# Antibody swaps against glutathione transferase from Acrobeloides nanus

The binder, an antibody Fv, covered a highly charged surface of this glutathione transferase, made of two helical stretches and the loops beside them. All structures and binding effects here were computed, and only experiments could confirm them.

Target: MVLAGCSEEDKETCFKEKFMPAVEKTFPVLIRYLRESESGFFFKSGVSWVDFFIANKVLSLNGFHPELFEKYNELKEHCDRVHSLPQLKNYLEKREKTPF

Starting Fv: VH: EVQLQESGPSLVKPSQTLSLTCSVTGDSINAFYESWIRKFPGNKLEYMGYIEYRGDTYYHPSLKSRISITRDTSKNQYYLQLNSVTTEDTATYYCARMQQFYWGQGTSVTVSS VL: DIVLTQSPATLSVTPGDSVSLSCRASQSVEEYLHWYQQKSHESPRLLIKYADILRSGIPSRFSGSGSGTDFTLSINSVETEDFGMYFCQQDKNLPLTFGGGTKLEIK

Modelled complex:
């Protein structure tokens, strides 16, 4: 999603011209899914692998561009929620290594 | 199913400390913001504050000198202490997880001699 | 603090009527405005979250609209179980604040 656009351009230009339009298109959709699921996670049934993948991406992005998450705070809250779960350690230890 | 349940005294004397417990079942308090809210006679609702998953707190400025919200994650409980109460603190007190819009049943507290 | 002003204070209606309840914020809350119903001796029940998203299990006769400072809760064809208090609540800024409520009562 967000990271794919930065491989060949300087960081400032890639951020402004490729990364930010992707953020502005995608993050509102993710937030809508969180609002609709009502569980605090992307699935209504609770935490799943999708939450870990998205939370990892948000964690990295917050490290580089924390100012984004004033506007997209719900994604930062989700990220913090996932990383605070004791289930994270158990999930990572039990996760099968698959090509996908 | 997540459930929140308030417990504590229904009568407190002026100048004493009101202490309430919220017991949470069906989910851990380690991942969300856990709040206290009260409803005064006359149906006015007031947000009192929260404790969040890292243990940090927020308190309404009008209460900041008198309020303390704490938790015990091993019991999956969080607590309200409101010091130096007066009759104006008479209200129904709710614990709530506002991120998921879950509310407890509420507990009626009267401050009276 | 963001002040939420609800109007009217009381609506008297006959079952089957359609009604609209207003909530106005003292400054923009964007879409961070939620609607609750509260009956006597019960906890608040969320109806609408984020201005226009119906909570799972709430009847479709309830709907919400608005953004920024001006919000509306609509009830199409009021049923007898709909009488009670209705509150708006914002969570754009701390402290969270609630409107003063609208009482929906039988005519």
């Amino acid at each position: 999603m967000v990271l794919a656009g930065c491989s060949e351009e300087d960081k400032e230009t890639c951020f402004k011209e490729k990364f930010m339009p992707a953020v502005e298109k995608t993050f509102p959709v993710l937030i809508r899914y969180l609002r609709e699921s009502e569980s605090g996670f992307f699935f209504k049934s609770g935490v799943s692998w999708v939450d870990f993948f998205i939370a990892n991406k948000v964690l990295s992005l917050n490290g580089f561009h924390p100012e984004l998450f004033e506007k997209y705070n719900e994604l930062k809250e989700h990220c913090d929620r996932v990383h605070s779960l004791p289930q994270l350690k158990n999930y990572l230890e039990k996760r099968e290594k698959t090509p996908f | 199913e997540v459930q929140l349940q308030e417990s504590g005294p229904s009568l407190v004397k002026p100048s004493q400390t009101l202490s309430l417990t919220c017991s949470v079942t069906g989910d851990s308090i380690n991942a969300f913001y856990e709040s206290w809210i009260r409803k005064f006679p006359g149906n006015k609702l007031e947000y009192m504050g929260y404790i969040e998953y890292r243990g940090d707190t927020y308190y309404h400025p009008s209460l900041k000198s008198r309020i303390s919200i704490t938790r015990d994650t091993s019991k999956n409980q969080y607590y309200l202490q409101l010091n130096s109460v007066t009759t104006e603190d008479t209200a129904t007190y709710y614990c709530a997880r506002m991120q998921q819009f879950y509310w407890g049943q509420g507990t009626s507290v009267t401050v009276s001699s | 603090d963001i002040v939420l002003t609800q109007s009217p204070a009381t609506l008297s209606v006959t079952p089957g009527d359609s009604v609209s309840l207003s909530c106005r914020a003292s400054q923009s809350v964007e879409e961070y405005l939620h609607w609750y119903q509260q009956k006597s001796h019960e906890s608040p029940r969320l109806l609408i979250k984020y201005a226009d998203i119906l909570r799972s299990g709430i009847p479709s006769r309830f709907s919400g609209s608005g953004s920024g400072t001006d919000f509306t809760l609509s009830i199409n064809s009021v049923e007898t179980e709909d009488f009670g208090m209705y509150f708006c609540q914002q969570d754009k800024n701390l402290p969270l604040t609630f409107g003063g409520g609208t009482k929906l009562e039988i005519k």

In the starting model, the light chain (LC) lay over target Arg35, Glu38 and Glu74, while the heavy chain (HC) reached Ser39, Asp80, Arg81 and Ser84. Below, residues without a chain label are the target's, and numbering is sequential along each chain. Each mutant was made from, and compared with, the working design, the best up to that point.

## Mutant 1

HC F32D replaced a ring resting against Arg81, and LC I53W a side chain against Arg35. Predicted affinity fell. The mutant could not be placed reliably, and neither swap could be blamed individually.

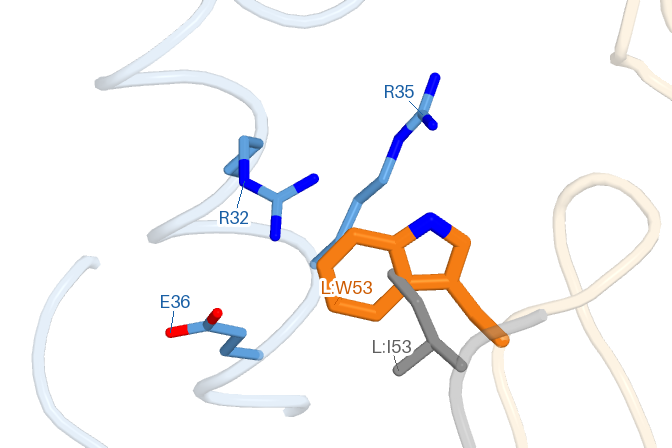
LC I53W near Arg32, Arg35 and Glu36, with the old side chain gray, the new one orange and target residues blue. Dashes in these pictures mark polar contacts in a single prediction; the text follows the consensus of the predictions, so the two can differ.

## Mutant 2

HC N30H was paired with LC Y50R. HC Asn30 had grazed Ser84, and LC Tyr50 had lain against Arg35. The mutant was inferior by the score. Its placement was uncertain, though an arginine facing Arg35 might be repelled.

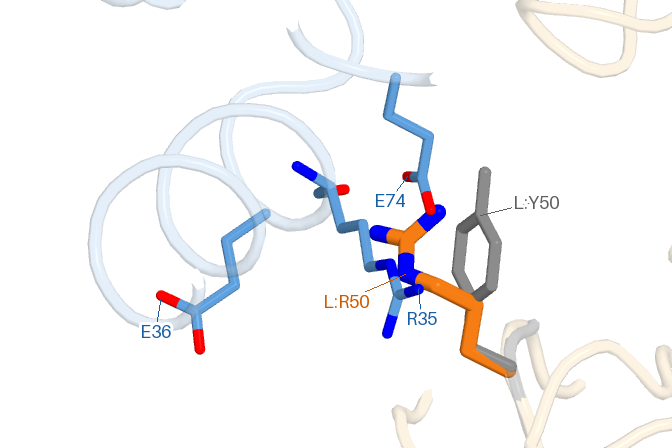
LC Y50R, overlaid on the earlier pose, with Arg35, Glu36 and Glu74.

## Mutant 3

LC K49L and LC Y50F came together. Framework residue LC Lys49 had salt-bridged Glu38 and hydrogen-bonded to the backbone of Arg35, the residue LC Tyr50 contacted. Predicted affinity fell sharply. No dependable pose emerged. Leucine can make neither polar link, although the missing tyrosine hydroxyl may also have mattered.

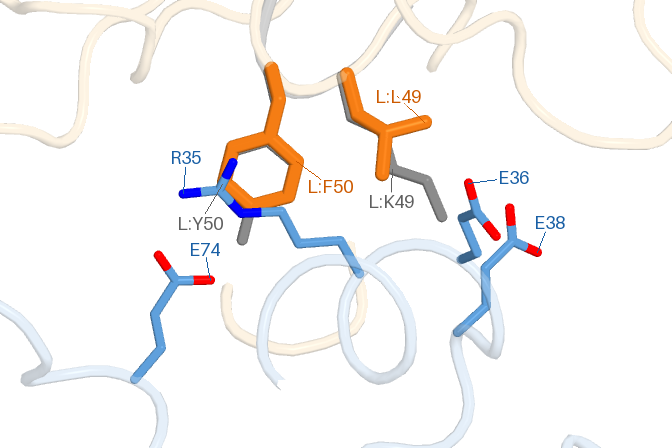
LC K49L and Y50F, overlaid on the earlier pose, with Arg35, Glu36, Glu38 and Glu74.

## Mutant 4

HC Q100A removed a hydrogen bond to the Ser39 backbone. Predicted affinity held about level, and the swap was not kept. The alanine only brushed Glu38, but new contacts, including HC Phe101 with Glu38 and HC Phe32 with Phe41, may have compensated.

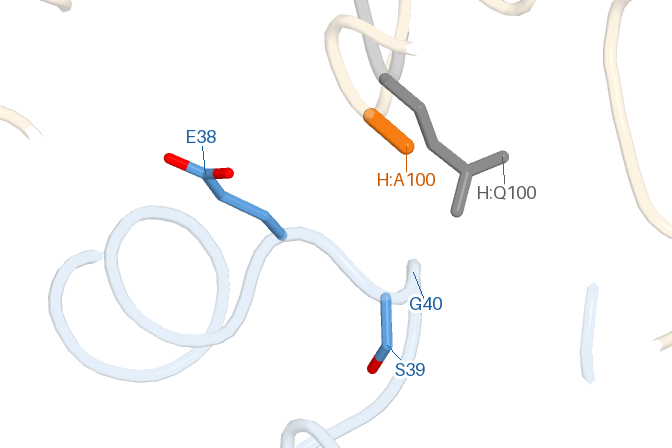
HC Q100A beside Glu38, Ser39 and Gly40.

## Mutant 5

LC R55Y and LC S56N changed two neighbors of Glu38. LC Arg55 had touched it lightly, while LC Ser56 hydrogen-bonded to it through backbone and side chain. By the score, the pair was inferior. The pose was unresolved, but losing a positive charge near the glutamate could have contributed.

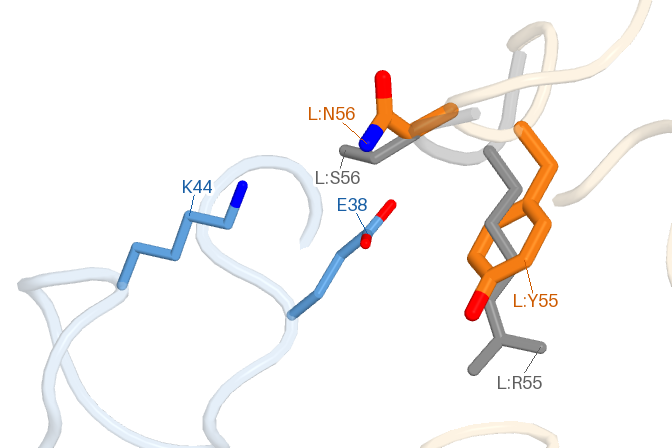
LC R55Y and S56N near Glu38 and Lys44.

## Mutant 6

HC F32I exchanged the ring against Arg81 for a branched side chain. The score was essentially unchanged, and the working design stayed. The isoleucine skimmed Ser39, Gly40 and Arg81. Neighbors gained packing while hydrogen bonds to Asp80, Ser39 and Glu38 disappeared, perhaps an even trade.

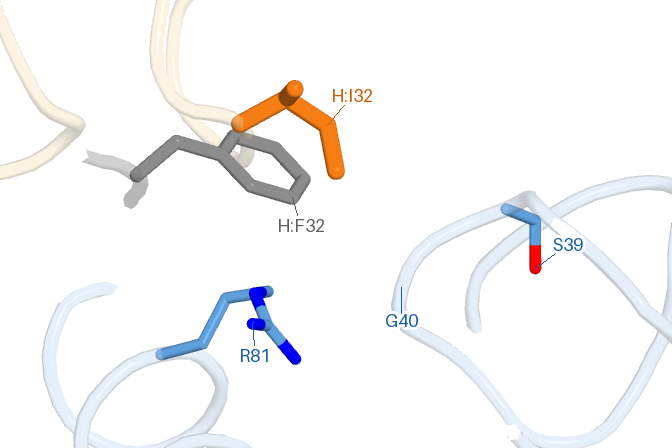
HC F32I with Ser39, Gly40 and Arg81.

## Mutant 7

LC Y32F removed the hydroxyl of a tyrosine hydrogen-bonded to Arg35 and Glu74, and LC Y50L removed the ring against Arg35. A large fall in predicted affinity followed. With no trustworthy pose, weakened support around Arg35 was only a plausible explanation.

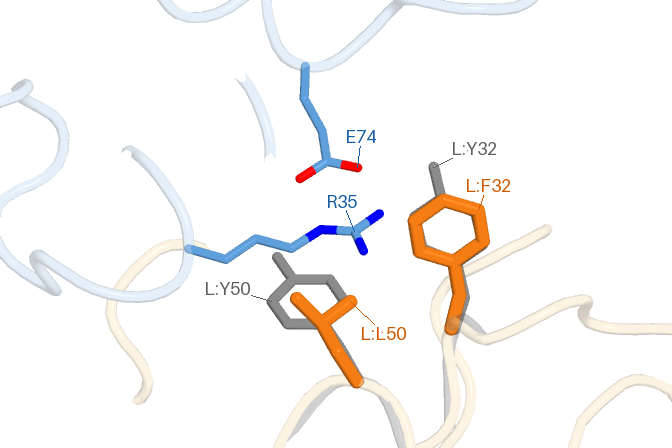
LC Y32F and Y50L, overlaid on the earlier pose, with Arg35 and Glu74.

## Mutant 8

LC Y32W and LC Y50L altered the same tyrosines at Arg35 and Glu74. This mutant was far inferior by the score. It too lacked a reliable pose, and the shared leucine left the effect of either LC Tyr32 replacement unknown.

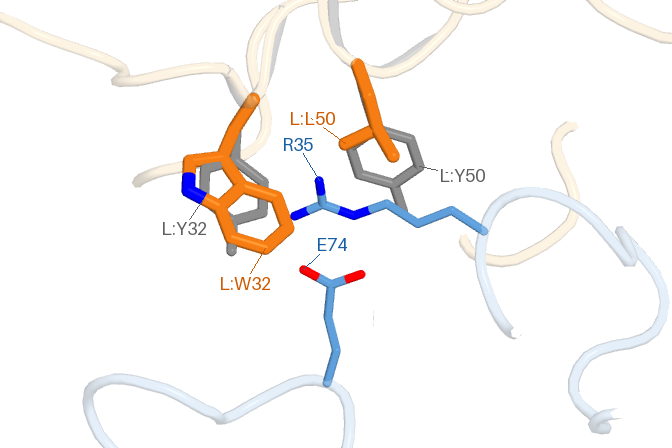
LC Y32W and Y50L, overlaid on the earlier pose, with Arg35 and Glu74.

## Mutant 9

LC Y50P alone replaced the ring against Arg35. Predicted affinity fell steeply. The complex could not be modelled with confidence. Lost aromatic packing would fit the earlier mutants at this position, but proline may also have distorted the loop.

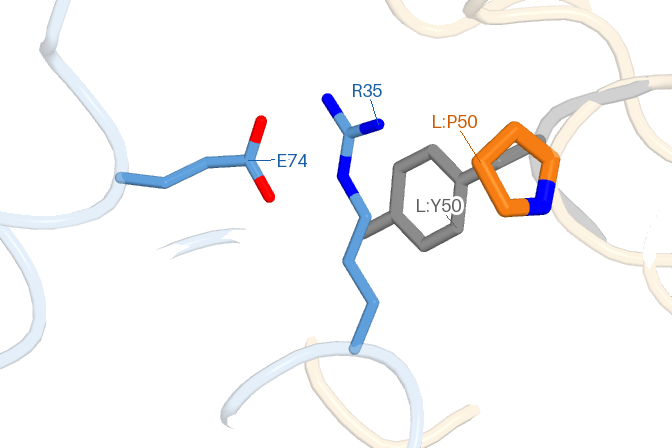
LC Y50P, overlaid on the earlier pose, with Arg35 and Glu74.

## Mutant 10

HC F32Y added a hydroxyl to the ring against Arg81, and LC R55K replaced the arginine grazing Glu38. Predicted affinity hardly moved, so neither was kept. The tyrosine hydrogen-bonded to Arg81, the lysine salt-bridged Glu38, and HC Gln99 bonded to Glu77. These gains may merely have repaid the cost of shedding water.

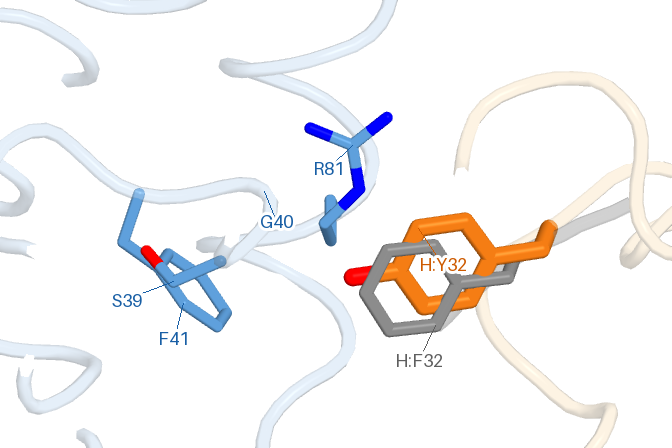
HC F32Y with Ser39, Gly40, Phe41 and Arg81.

## Mutant 11

HC A31L enlarged a residue that touched Arg81 and hydrogen-bonded to it through the backbone. Predicted affinity rose, and this became the working design. The leucine kept both interactions and reached Ser84 and Leu85. Added nonpolar contact probably outweighed the loss of the LC Ser56 backbone bond to Glu38.

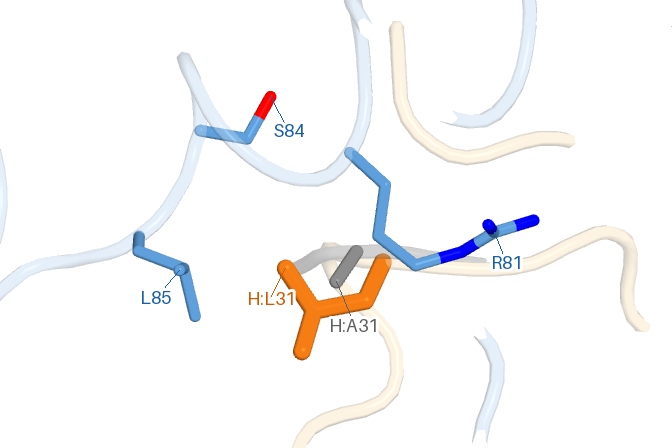
HC A31L with Arg81, Ser84 and Leu85.

## Mutant 12

HC L31F and HC F32R replaced the leucine spanning Arg81, Ser84 and Leu85 and the ring against Gly40 and Arg81. The result was inferior by the score. The pose shifted, and HC Phe31 retained only Leu85. HC Arg32 bonded to the Ser39 backbone but sat near Arg81, so repulsion and lost contacts may both have hurt.

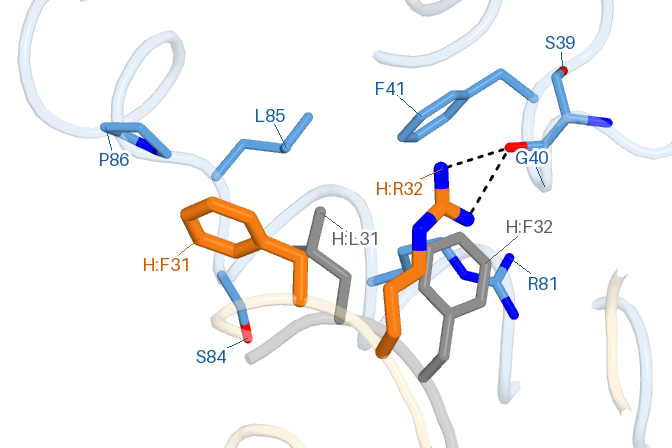
HC L31F and F32R amid Ser39, Gly40, Phe41, Arg81, Ser84, Leu85 and Pro86.

## Mutant 13

HC F101Y changed a ring at the fringe of Glu38, and LC Y50K the ring against Arg35. Predicted affinity fell a long way. No credible pose resulted, though lost aromatic contact and a like charge beside Arg35 were possible causes.

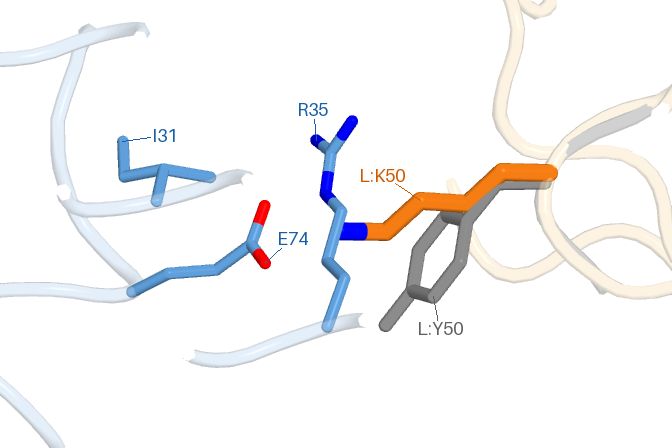
LC Y50K, overlaid on the earlier pose, with Ile31, Arg35 and Glu74.

## Mutant 14

HC L31Y replaced the leucine on Arg81, Ser84 and Leu85, while LC R55A removed an arginine that by then salt-bridged Glu38. The score marked this mutant as greatly inferior. Its placement was doubtful. The ring may have fitted poorly, the lost charge may have mattered, or both.

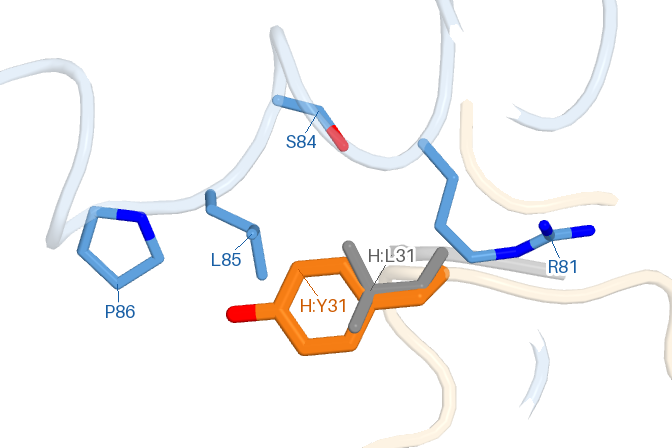
HC L31Y with Arg81, Ser84, Leu85 and Pro86.

## Mutant 15

HC Y33R and HC Y53T replaced two tyrosines, the first just reaching Glu77, the second lying against Asp80 and hydrogen-bonding to it. The pair was superior by the score and was carried forward. HC Arg33 salt-bridged Glu77, HC Thr53 only brushed Asp80 and Ser84, and LC Ser56 regained its bonds to Glu38. Charge pairing seemed a likely contributor.

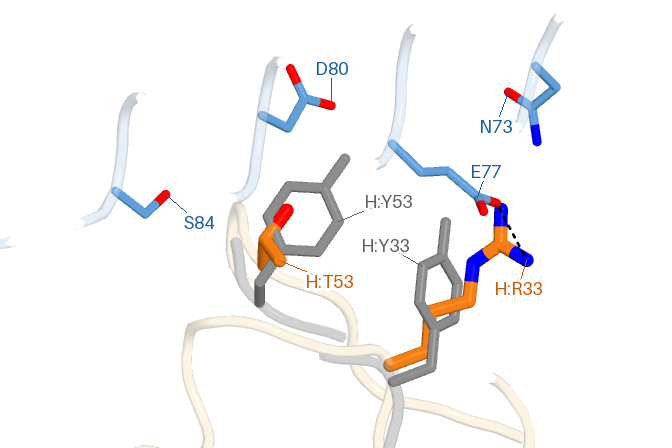
HC Y33R and Y53T with Asn73, Glu77, Asp80 and Ser84.

## Mutant 16

HC R33L replaced the arginine paired with Glu77. Predicted affinity fell. The leucine scarcely reached Glu77, and LC Ser56 lost its backbone bond to Glu38. This single swap showed that the arginine mattered, most likely through its salt bridge.

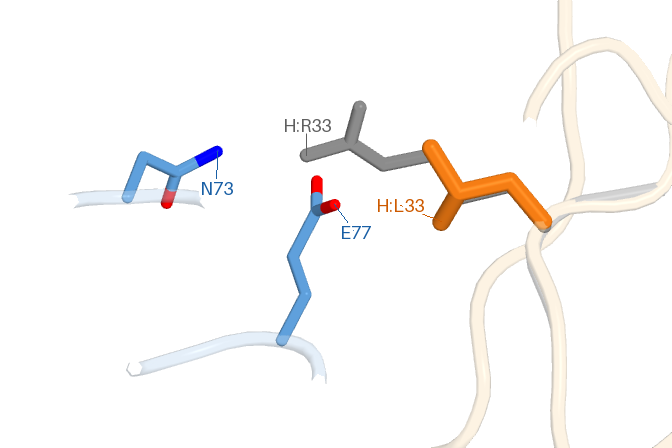
HC R33L beside Asn73 and Glu77.

## Mutant 17

HC N30T changed the residue grazing Ser84, and LC I53L one resting against Arg35. Predicted affinity rose, and both entered the working design. Each new residue made the same contact as its predecessor, so the contacts did not explain the gain.

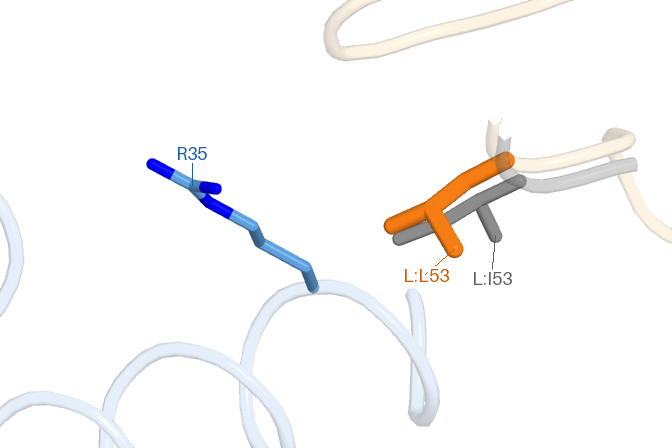
LC I53L beside Arg35.

## Mutant 18

LC S56Q lengthened the residue hydrogen-bonded to Glu38. The score showed no real difference, and serine stayed. The glutamine bonded to the Glu36 backbone and lay against Glu38 and Lys44, apparently an equivalent exchange.

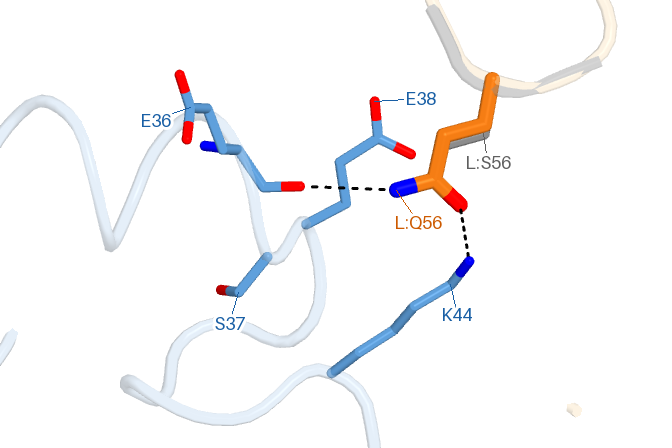
LC S56Q with Glu36, Ser37, Glu38 and Lys44.

## The resulting design

Mutant 17 was the best overall, carrying HC N30T, A31L, Y33R and Y53T with LC I53L. It was far superior to the start by the score, although its modelled interface was only moderately certain.

Final Fv: VH: EVQLQESGPSLVKPSQTLSLTCSVTGDSITLFRESWIRKFPGNKLEYMGYIETRGDTYYHPSLKSRISITRDTSKNQYYLQLNSVTTEDTATYYCARMQQFYWGQGTSVTVSS VL: DIVLTQSPATLSVTPGDSVSLSCRASQSVEEYLHWYQQKSHESPRLLIKYADLLRSGIPSRFSGSGSGTDFTLSINSVETEDFGMYFCQQDKNLPLTFGGGTKLEIK

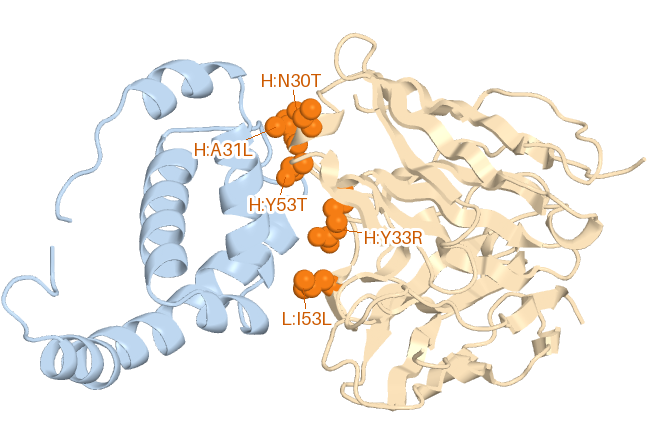
The whole final complex, with the target pale blue, the binder pale orange and side chains differing from the start as orange spheres.

## What the target wants

The predictions favored surrounding Arg35 with a salt bridge from LC Glu31, hydrogen bonding from LC Tyr32, and packing from LC Tyr50 and Leu53. Every mutant lacking LC Tyr50 was inferior, although only proline was tested alone. Glu38 was served by positive LC Lys49 and polar LC Ser56, and mutants without a positive charge at LC 55 lost ground, always alongside another swap.

On the heavy chain, the predictions favored leucine at HC 31 to span Arg81, Ser84 and Leu85, and arginine at HC 33 to pair with Glu77. HC Arg54 also salt-bridged Asp80, though it lay near Lys76 and was never varied. HC 32 tolerated phenylalanine, isoleucine or tyrosine, and HC 100 tolerated alanine.

Paired swaps suggested avoiding rings at HC 31, charges at HC 32 and positive side chains at LC 50. Extra polar contacts alone did not guarantee higher predicted affinity.